# Tuning a minibinder against a Bacillota thioesterase

The target is a thioesterase family protein from a Bacillota bacterium, and the sequence used may be one domain of it.

Target sequence: MQPRPHTDLKVGMCGEARITVREEDTANAYGAEGIYVYATPALVGLIESAAQEAVKGHLSEGWGTVGMEIKLKHLAPTPVGMQVVAKAVLQEIDGRRLVYSFEAFDEKEQIAVGVHQRYIVNMERFNQRAQCQPAGKGEEKGG

Starting binder, 69 residues: MDSFAEALLRRAMRELNRRRAEGRREVELEYFYNGYPVMSVYIRLNPDSIDVYISIDRRFLEELDEESQ

Co-folded model of the target and the binder:
């Protein structure tokens, strides 16, 4: 029998991640020169960390998750020096697909809300195959 | 750890910021593999939020994690 990717994963598991916003976490560092508030890409990374934390220790050895989808509303700017906390709750388990709800807050208010999906993968196999795949031809589709 | 999605989002944000002076408030980028889109990011600047949608094709992920025989 093949090992299962997880052993005791349950809907309702939650995780948190936090950061104090630094200058390298701001929109300025992401190409919006002169804009020194917490960048949306950095916030996505924090949300992904919170989701990973929610299932930490509940996946079989050698298994992890990779991001599959995120739908995010970034509701308010956060200045350098302020703390942000992202919280993710596992809402659905569909085989290897995990669906989370998430929120994020700075010290003043809610700054993010949405839904995030992750896919459970064997880390060694996934990393080996990802190295053998082209990164994709970065074809832009204007909108 | 999520290098493909983060890299695509960084590129999309940089492109949108470059276009703001022209009145553009959204951008969509796609990565293709063998002619099929496998990753995409969409960003829209609204008056009260920045909306982001990022997705990776499930079949692409399944192929990368498929056990060799």
């Amino acid at each position: 029998m093949q090992p299962r990717p997880h052993t005791d994963l349950k809907v309702g598991m939650c995780g948190e991640a936090r950061i104090t916003v630094r200058e390298e976490d701001t929109a300025n560092a992401y190409g919006a020169e002169g804009i020194y508030v917490y960048a949306t890409p950095a916030l996505v990374g924090l949300i992904e960390s919170a989701a990973q934390e929610a299932v930490k220790g509940h996946l079989s050895e050698g298994w992890g998750t990779v991001g599959m989808e995120i739908k995010l509303k970034h509701l308010a700017p956060t200045p350098v020096g302020m703390q942000v906390v992202a919280k993710a709750v596992l809402q659905e388990i569909d085989g290897r697909r995990l669906v989370y709800s998430f929120e994020a807050f700075d010290e003043k208010e809610q700054i993010a809300v949405g839904v995030h999906q992750r896919y459970i993968v064997n880390m060694e196999r996934f990393n080996q195959r990802a190295q053998c795949q082209p990164a994709g031809k970065g074809e832009e589709k204007g909108g | 750890m999520d290098s493909f999605a983060e890299a695509l989002l960084r590129r999309a944000m940089r492109e949108l910021n470059r276009r703001r002076a022209e009145g553009r408030r959204e951008v969509e980028l796609e990565y293709f593999y063998n002619g099929y889109p496998v990753m995409s990011v969409y960003i829209r600047l609204n008056p009260d939020s920045i909306d982001v949608y990022i997705s990776i094709d499930r079949r692409f992920l399944e192929e990368l994690d498929e056990e060799s025989q």

The site centres on an exposed target strand, M68 to H74, which pairs with the binder's third strand. The binder's first helix meets target Y30, P41 and V44, its second helix meets target Y119, F126 and R129, and its first strand follows the target's C-terminal tail.

Every structure and binding outcome here is computed, not measured. Each mutant is built on and compared with the current lead, the best design up to that point.

## E to P at position 30 and I to P at position 50

Binder E30, in the first strand, only grazes the target's tail, while I50, in the third, hydrogen-bonds through its backbone to target H74. With both prolines installed, the binder is predicted to prove far inferior, and no reliable bound pose emerges. Proline lacks an amide hydrogen and fits strands poorly, so either mutation could disrupt pairing or folding.

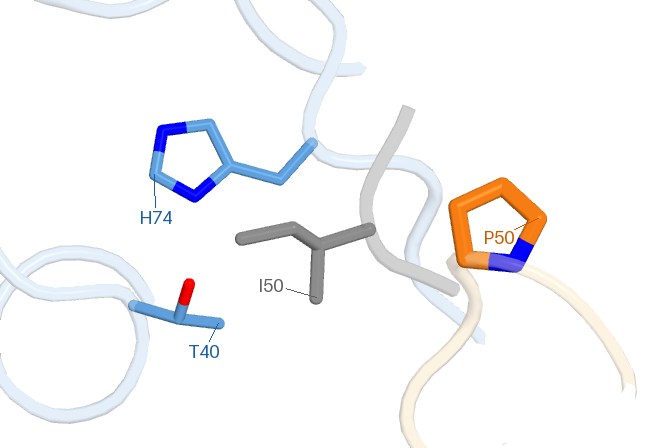
I to P at position 50 near target T40 and H74, with the old side chain gray, the new one orange and target residues blue. The close-ups each come from a single predicted structure, whose polar contacts are dashed; the discussion ignores those that don't recur across predictions.

## R to L at position 14 and E to Y at position 63

Binder R14, in the first helix, brushes target Y30 and G31. E63, in the second, makes a backbone hydrogen bond to target R129. In the prediction this mutant outperforms the current lead, and both mutations are carried forward. The new residues simply repeat the old contacts, which leaves the gain unexplained and neither mutation credited. Elsewhere, binder E6 reaches target Y30 and P41, and L9 reaches target T40.

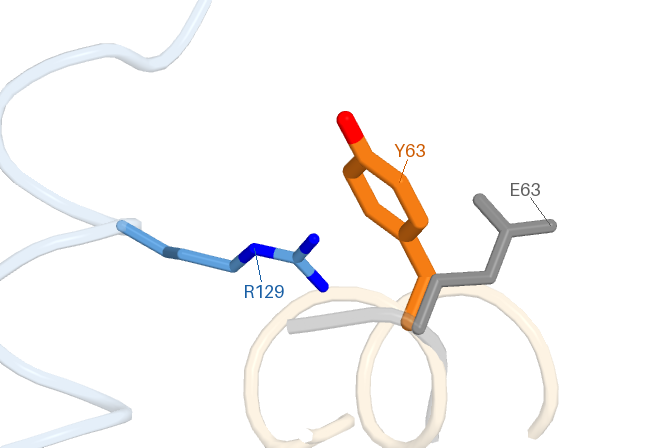
E to Y at position 63, beside target R129.

## R to K at position 19 and F to Y at position 32

Binder R19 forms a salt bridge with target E140, and F32 rests against target E139. Compared with the current lead, the pair produces equivalent predicted binding and is set aside. K19 makes no lasting contact and Y32 only skims the tail, suggesting that the original contacts contribute little.

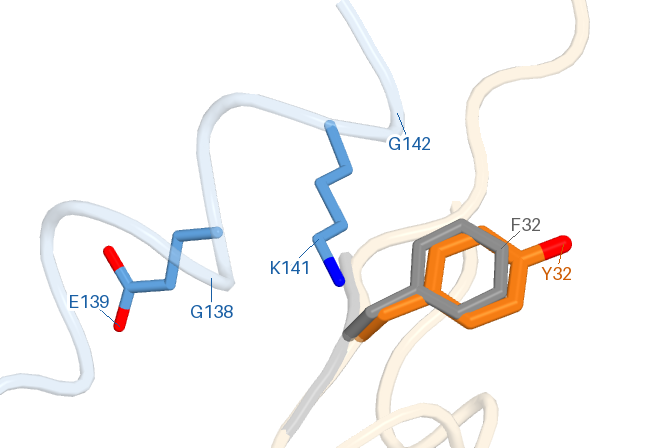
F to Y at position 32, with target G138, E139 and K141.

## D to V at position 65

Binder D65, in the second helix, forms salt bridges with target R96 and R125, hydrogen-bonds to the backbone of target N122 and touches V121. The predicted effect of valine is that binding gets neither stronger nor weaker, so aspartate stays. V65 loses the polar bonds but lies against target V121 and F126, and this nonpolar contact may compensate.

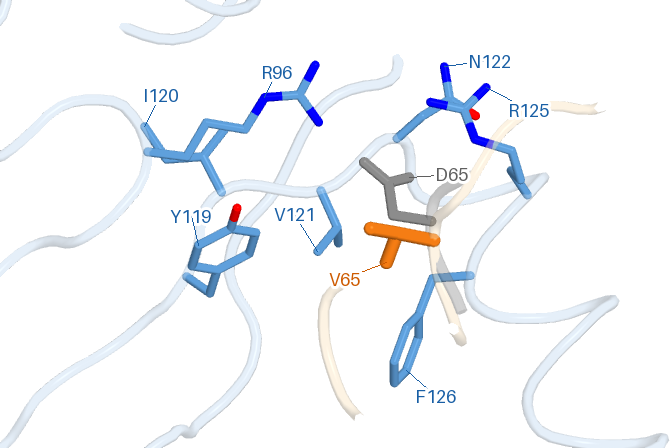
D to V at position 65, among target R96, V121, R125 and F126.

## E to N at position 67

Binder E67, in the terminal loop, hydrogen-bonds to target Q2 and pairs with target R125. If you make this mutation, predicted binding stays put, as does the lead. N67 gives up both partners and merely brushes target R129. An exposed salt bridge competes with water and may be worth little here.

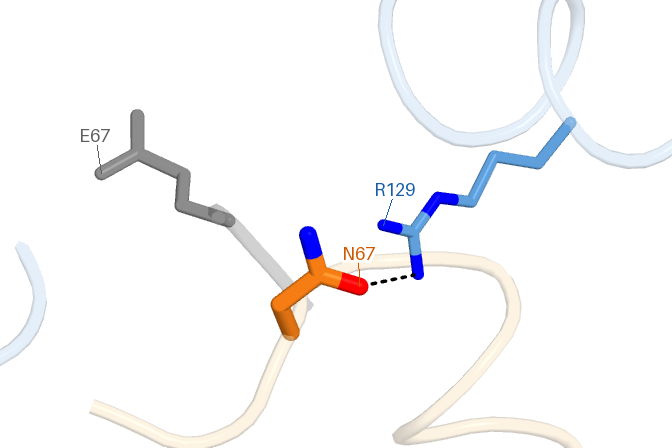
E to N at position 67 near target R129, with the old binder laid onto the new pose.

## E to M at position 30

In the current lead, binder E30 pairs its backbone with target E139 and its charge with target K141. With methionine installed, the binder is expected to prove equivalent, and glutamate is retained. M30 keeps the backbone bond and still lies along target K141, so the charge appears dispensable.

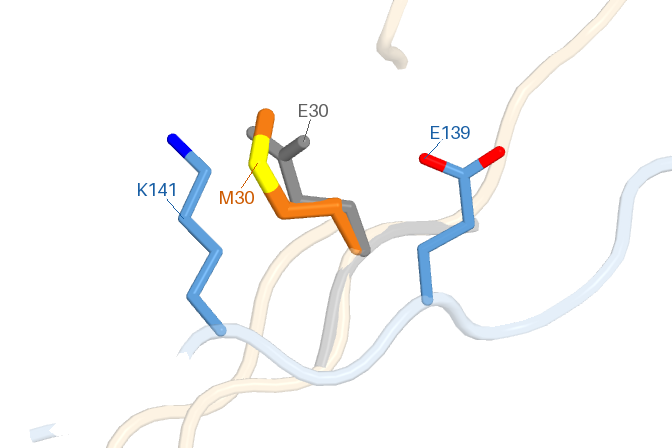
E to M at position 30, with target E139 and K141.

## R to E at position 58

Binder R58, in the second helix, touches target M68 and forms a salt bridge with target D94, close to the like-charged R97. The modelled mutant performs like the current lead and is not kept. E58 lies against target M68 and Y119. With both an acid and a base nearby, this patch may favor neither charge.

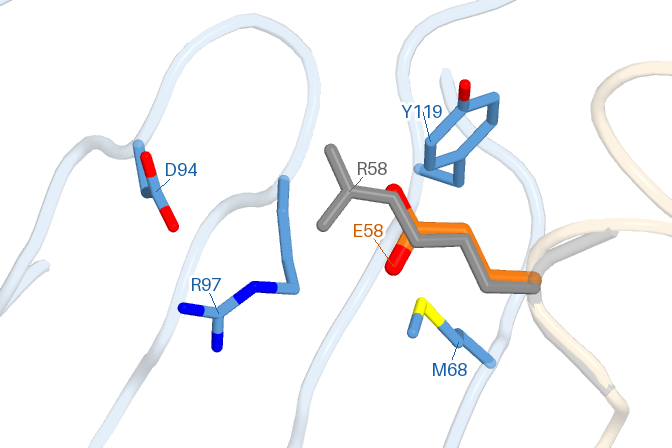
R to E at position 58, among target M68, D94, R97 and Y119.

## D to Q at position 65

Binder D65 again starts with its salt bridges to target R96 and R125. Glutamine produces predicted binding equivalent to that of the current lead, which stands. Q65 loses the bridges but preserves the contact with target V121 and the hydrogen bonds to N122 and R125. As with valine, a negative charge seems unnecessary.

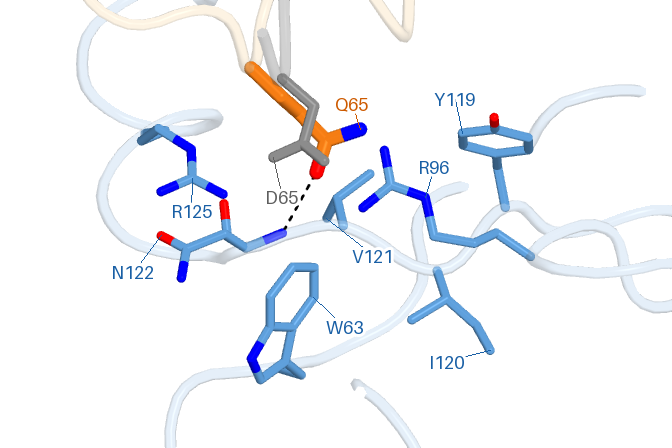
D to Q at position 65, with target R96, V121, N122 and R125.

## Y to W at position 31

Binder Y31, in the first strand, lies across target G136, K137 and G138. The predicted effect of tryptophan is stronger binding, and this mutant becomes the lead. W31 rests on target G138, while binder E6 shifts toward target G45 and E48. A broad indole may cover the exposed glycine backbone better, though the contacts alone do not explain the gain.

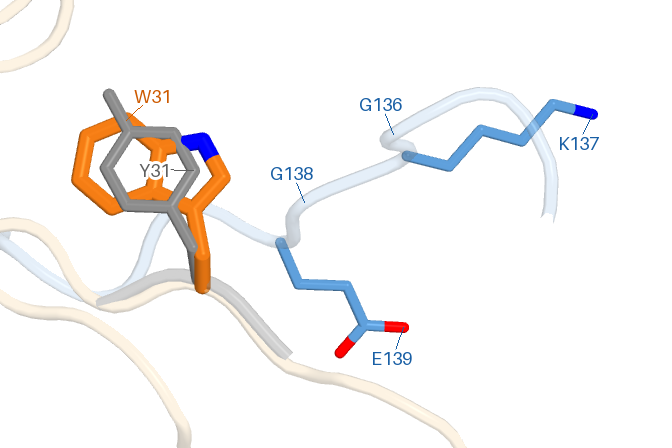
Y to W at position 31, along target G136 to E139.

## I to P at position 54

Binder I54, in the third strand, meets target I70 through both side chain and backbone. If you put proline here, predicted binding goes down, so the mutation is dropped. P54 retains contact and a backbone bond with target I70, but neighbouring binder Y53 loses its hold on target E69. Proline can accept a backbone hydrogen bond but cannot donate one, and probably distorts the pairing.

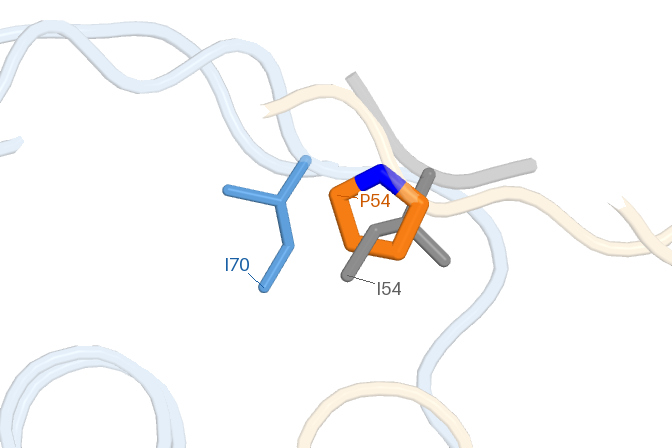
I to P at position 54, opposite target I70.

## F to Y at position 4 and R to Q at position 10

In the first helix, binder F4 touches target F126, while R10 lies against target Y30 and hydrogen-bonds to the backbone of A29. With both mutations installed, the binder is predicted to prove equivalent, and neither is adopted. Y4 has no stable partner, whereas Q10 bonds to the backbone of target Y30 and reaches P41. A loss and a gain may cancel, or both may be minor.

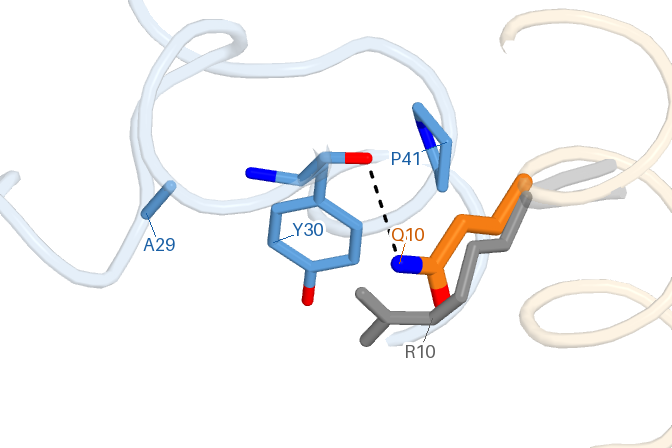
R to Q at position 10, with target A29, Y30 and P41.

## R to V at position 10 and E to G at position 15

Binder R10 contacts target A29 and Y30, and E15, in the same helix, sits near the like-charged target E140. The modelled mutant underperforms the current lead and is discarded. V10 touches target Y30 and P41 without a hydrogen bond, and G15 makes no lasting contact. Both residues favor helices less than those they replace, so the helix may suffer, but their effects cannot be separated.

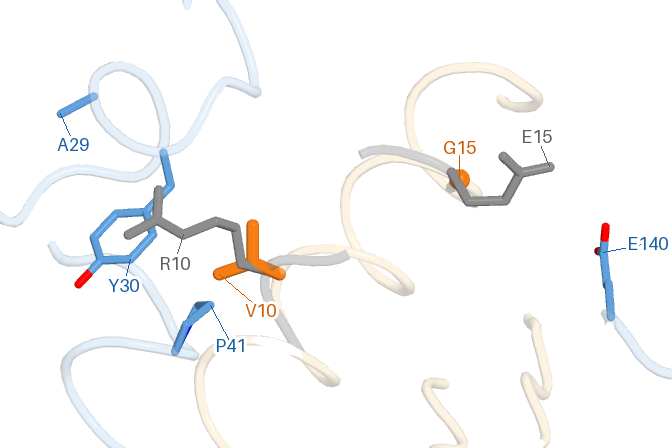
R to V at position 10 and E to G at position 15, with target A29, Y30, P41 and E140.

## L to I at position 9 and F to I at position 32

Binder L9 sits against target T40 and P41, and F32 against target E139. Relative to the current lead, the isoleucines produce looser predicted binding and are rejected. I9 adds target V44, but binder M13 loses target P41 and I32 comes away from the tail. Branching near the backbone may unsettle the helix, or position 32 may need an aromatic ring.

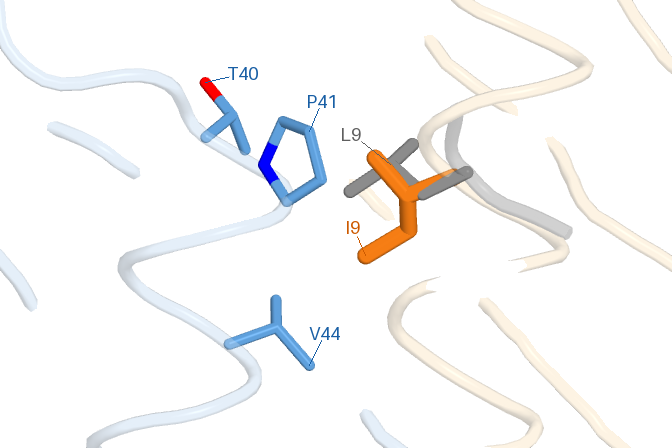
L to I at position 9, with target T40, P41 and V44.

## L to R at position 61 and E to M at position 62

Binder L61 nestles among target M68, Y119 and F126, and E62 hydrogen-bonds to target Y119. The expected effect of these mutations is much weaker binding, so the lead stands. R61 only grazes target Y119, and M62 finds no steady partner. A charge is probably unwelcome in this hydrophobic patch, although the lost hydrogen bond may also count.

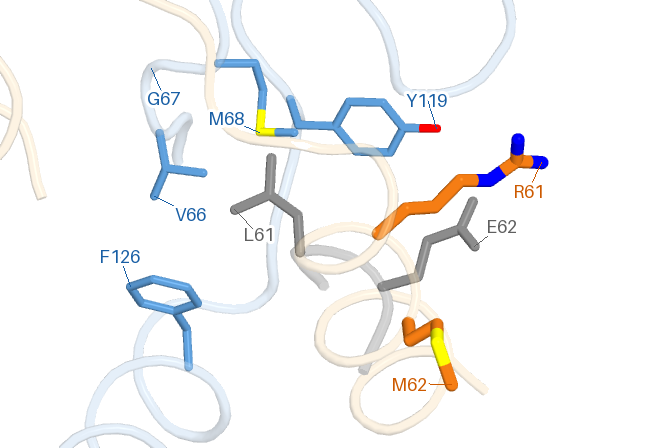
L to R at position 61 and E to M at position 62, near target M68, Y119 and F126.

## D to M at position 51 and L to P at position 64

Binder D51, in the third strand, forms a salt bridge with target K73. L64, in the second helix, leans on target F126 and R129. If you make both mutations, predicted binding goes down, and neither is kept. Both new residues make only glancing contacts, and binder Y63 loses its bond to target R129. Proline plausibly disturbs the helix, but the broken salt bridge may share the blame.

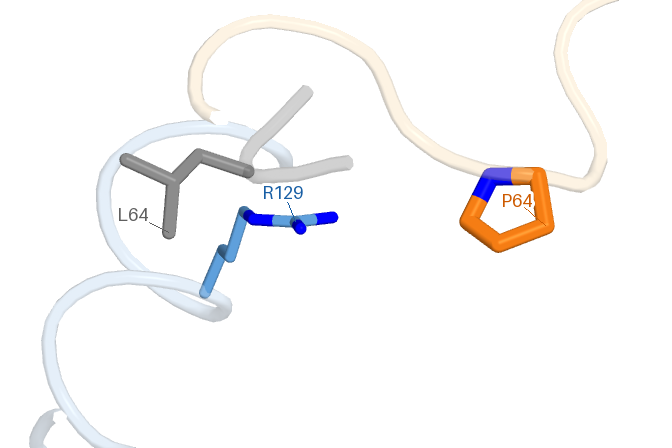
L to P at position 64 near target R129, with the old binder laid onto the new pose.

## L to F at position 9

Binder L9 contacts target T40 and P41. With phenylalanine installed, the binder is expected to prove equivalent, so leucine remains. F9 extends to target V44, while binder S3 loses a hydrogen bond to target E48. The surface seems to accommodate a ring without rewarding it.

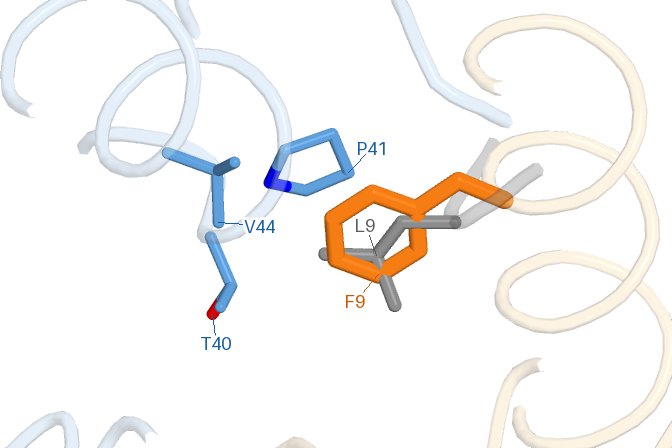
L to F at position 9, with target T40, P41 and V44.

## N to F at position 17

Binder N17, in the first helix, touches target A32. In the prediction, the mutant performs like the current lead and is set aside. F17 spreads over target A32, E33 and I35, a loop perhaps too exposed for added coverage to matter.

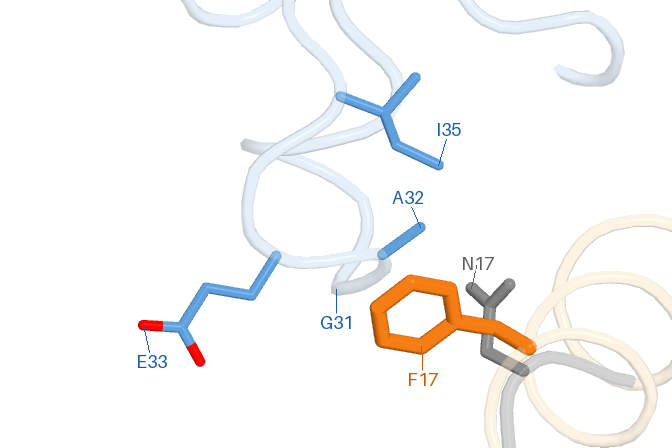
N to F at position 17, beside target A32, E33 and I35.

## N to Y at position 17

The same binder asparagine, against target A32, now becomes tyrosine. This produces equivalent predicted binding, and the lead is unchanged. Y17 covers the same residues as phenylalanine and adds a hydrogen bond to the backbone of target E33, which may merely replace one to water.

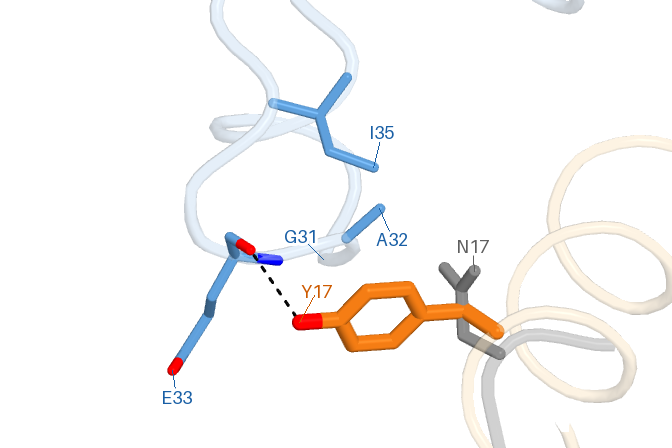
N to Y at position 17, beside target A32, E33 and I35.

## A to L at position 5

Binder A5, early in the first helix, scarcely reaches target V44 and E48. The computed effect of leucine is stronger binding, and the mutation is kept. L5 fits against target E48, G67 and I70, probably filling a gap between the target's helix and its paired strand while suiting the binder's own helix.

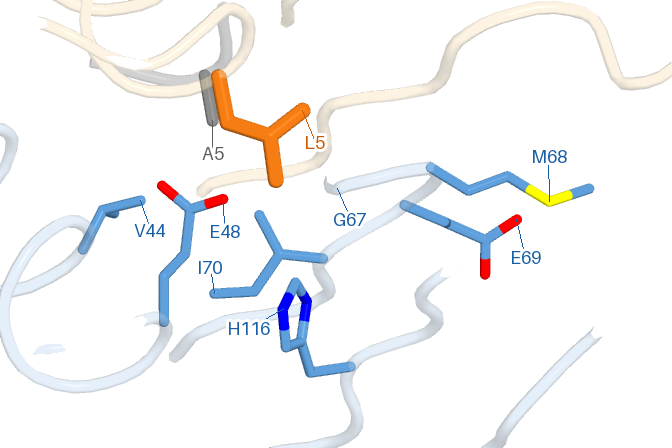
A to L at position 5, among target V44, E48, G67 and I70.

## What this target wants from a binder

The best design carries A to L at position 5, R to L at position 14, Y to W at position 31 and E to Y at position 63. It has a confidently modelled interface and is predicted to bind far better than the starting binder.

Final sequence: MDSFLEALLRRAMLELNRRRAEGRREVELEWFYNGYPVMSVYIRLNPDSIDVYISIDRRFLEYLDEESQ

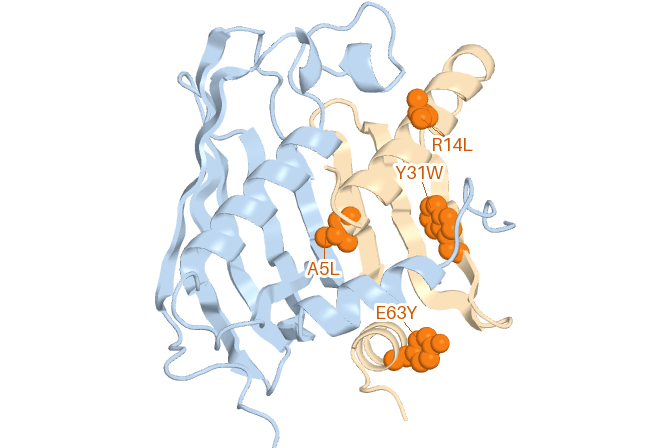
The final complex, with the target pale blue, the binder pale orange and side chains that differ from the start as orange spheres.

The predictions favor an unbroken strand at binder positions 50 to 56, paired with target M68 to H74 and flanked by nonpolar contacts. They favor leucine at binder position 5 against target I70, tryptophan at 31 over the target's tail, and leucine or phenylalanine at 9 against target P41. Binder L14 and Y63 are supported only as a pair. L61 and L64 against target F126, E62 against target Y119 and D51 against target K73 look worth preserving, though each is tested only alongside another mutation.

Charges at binder positions 19, 30, 58, 65 and 67 appear negotiable, and an aromatic ring at 17 brings no predicted benefit. The predictions argue against proline in the paired strand and, less directly, against helix-weakening residues in either helix or a charge at position 61.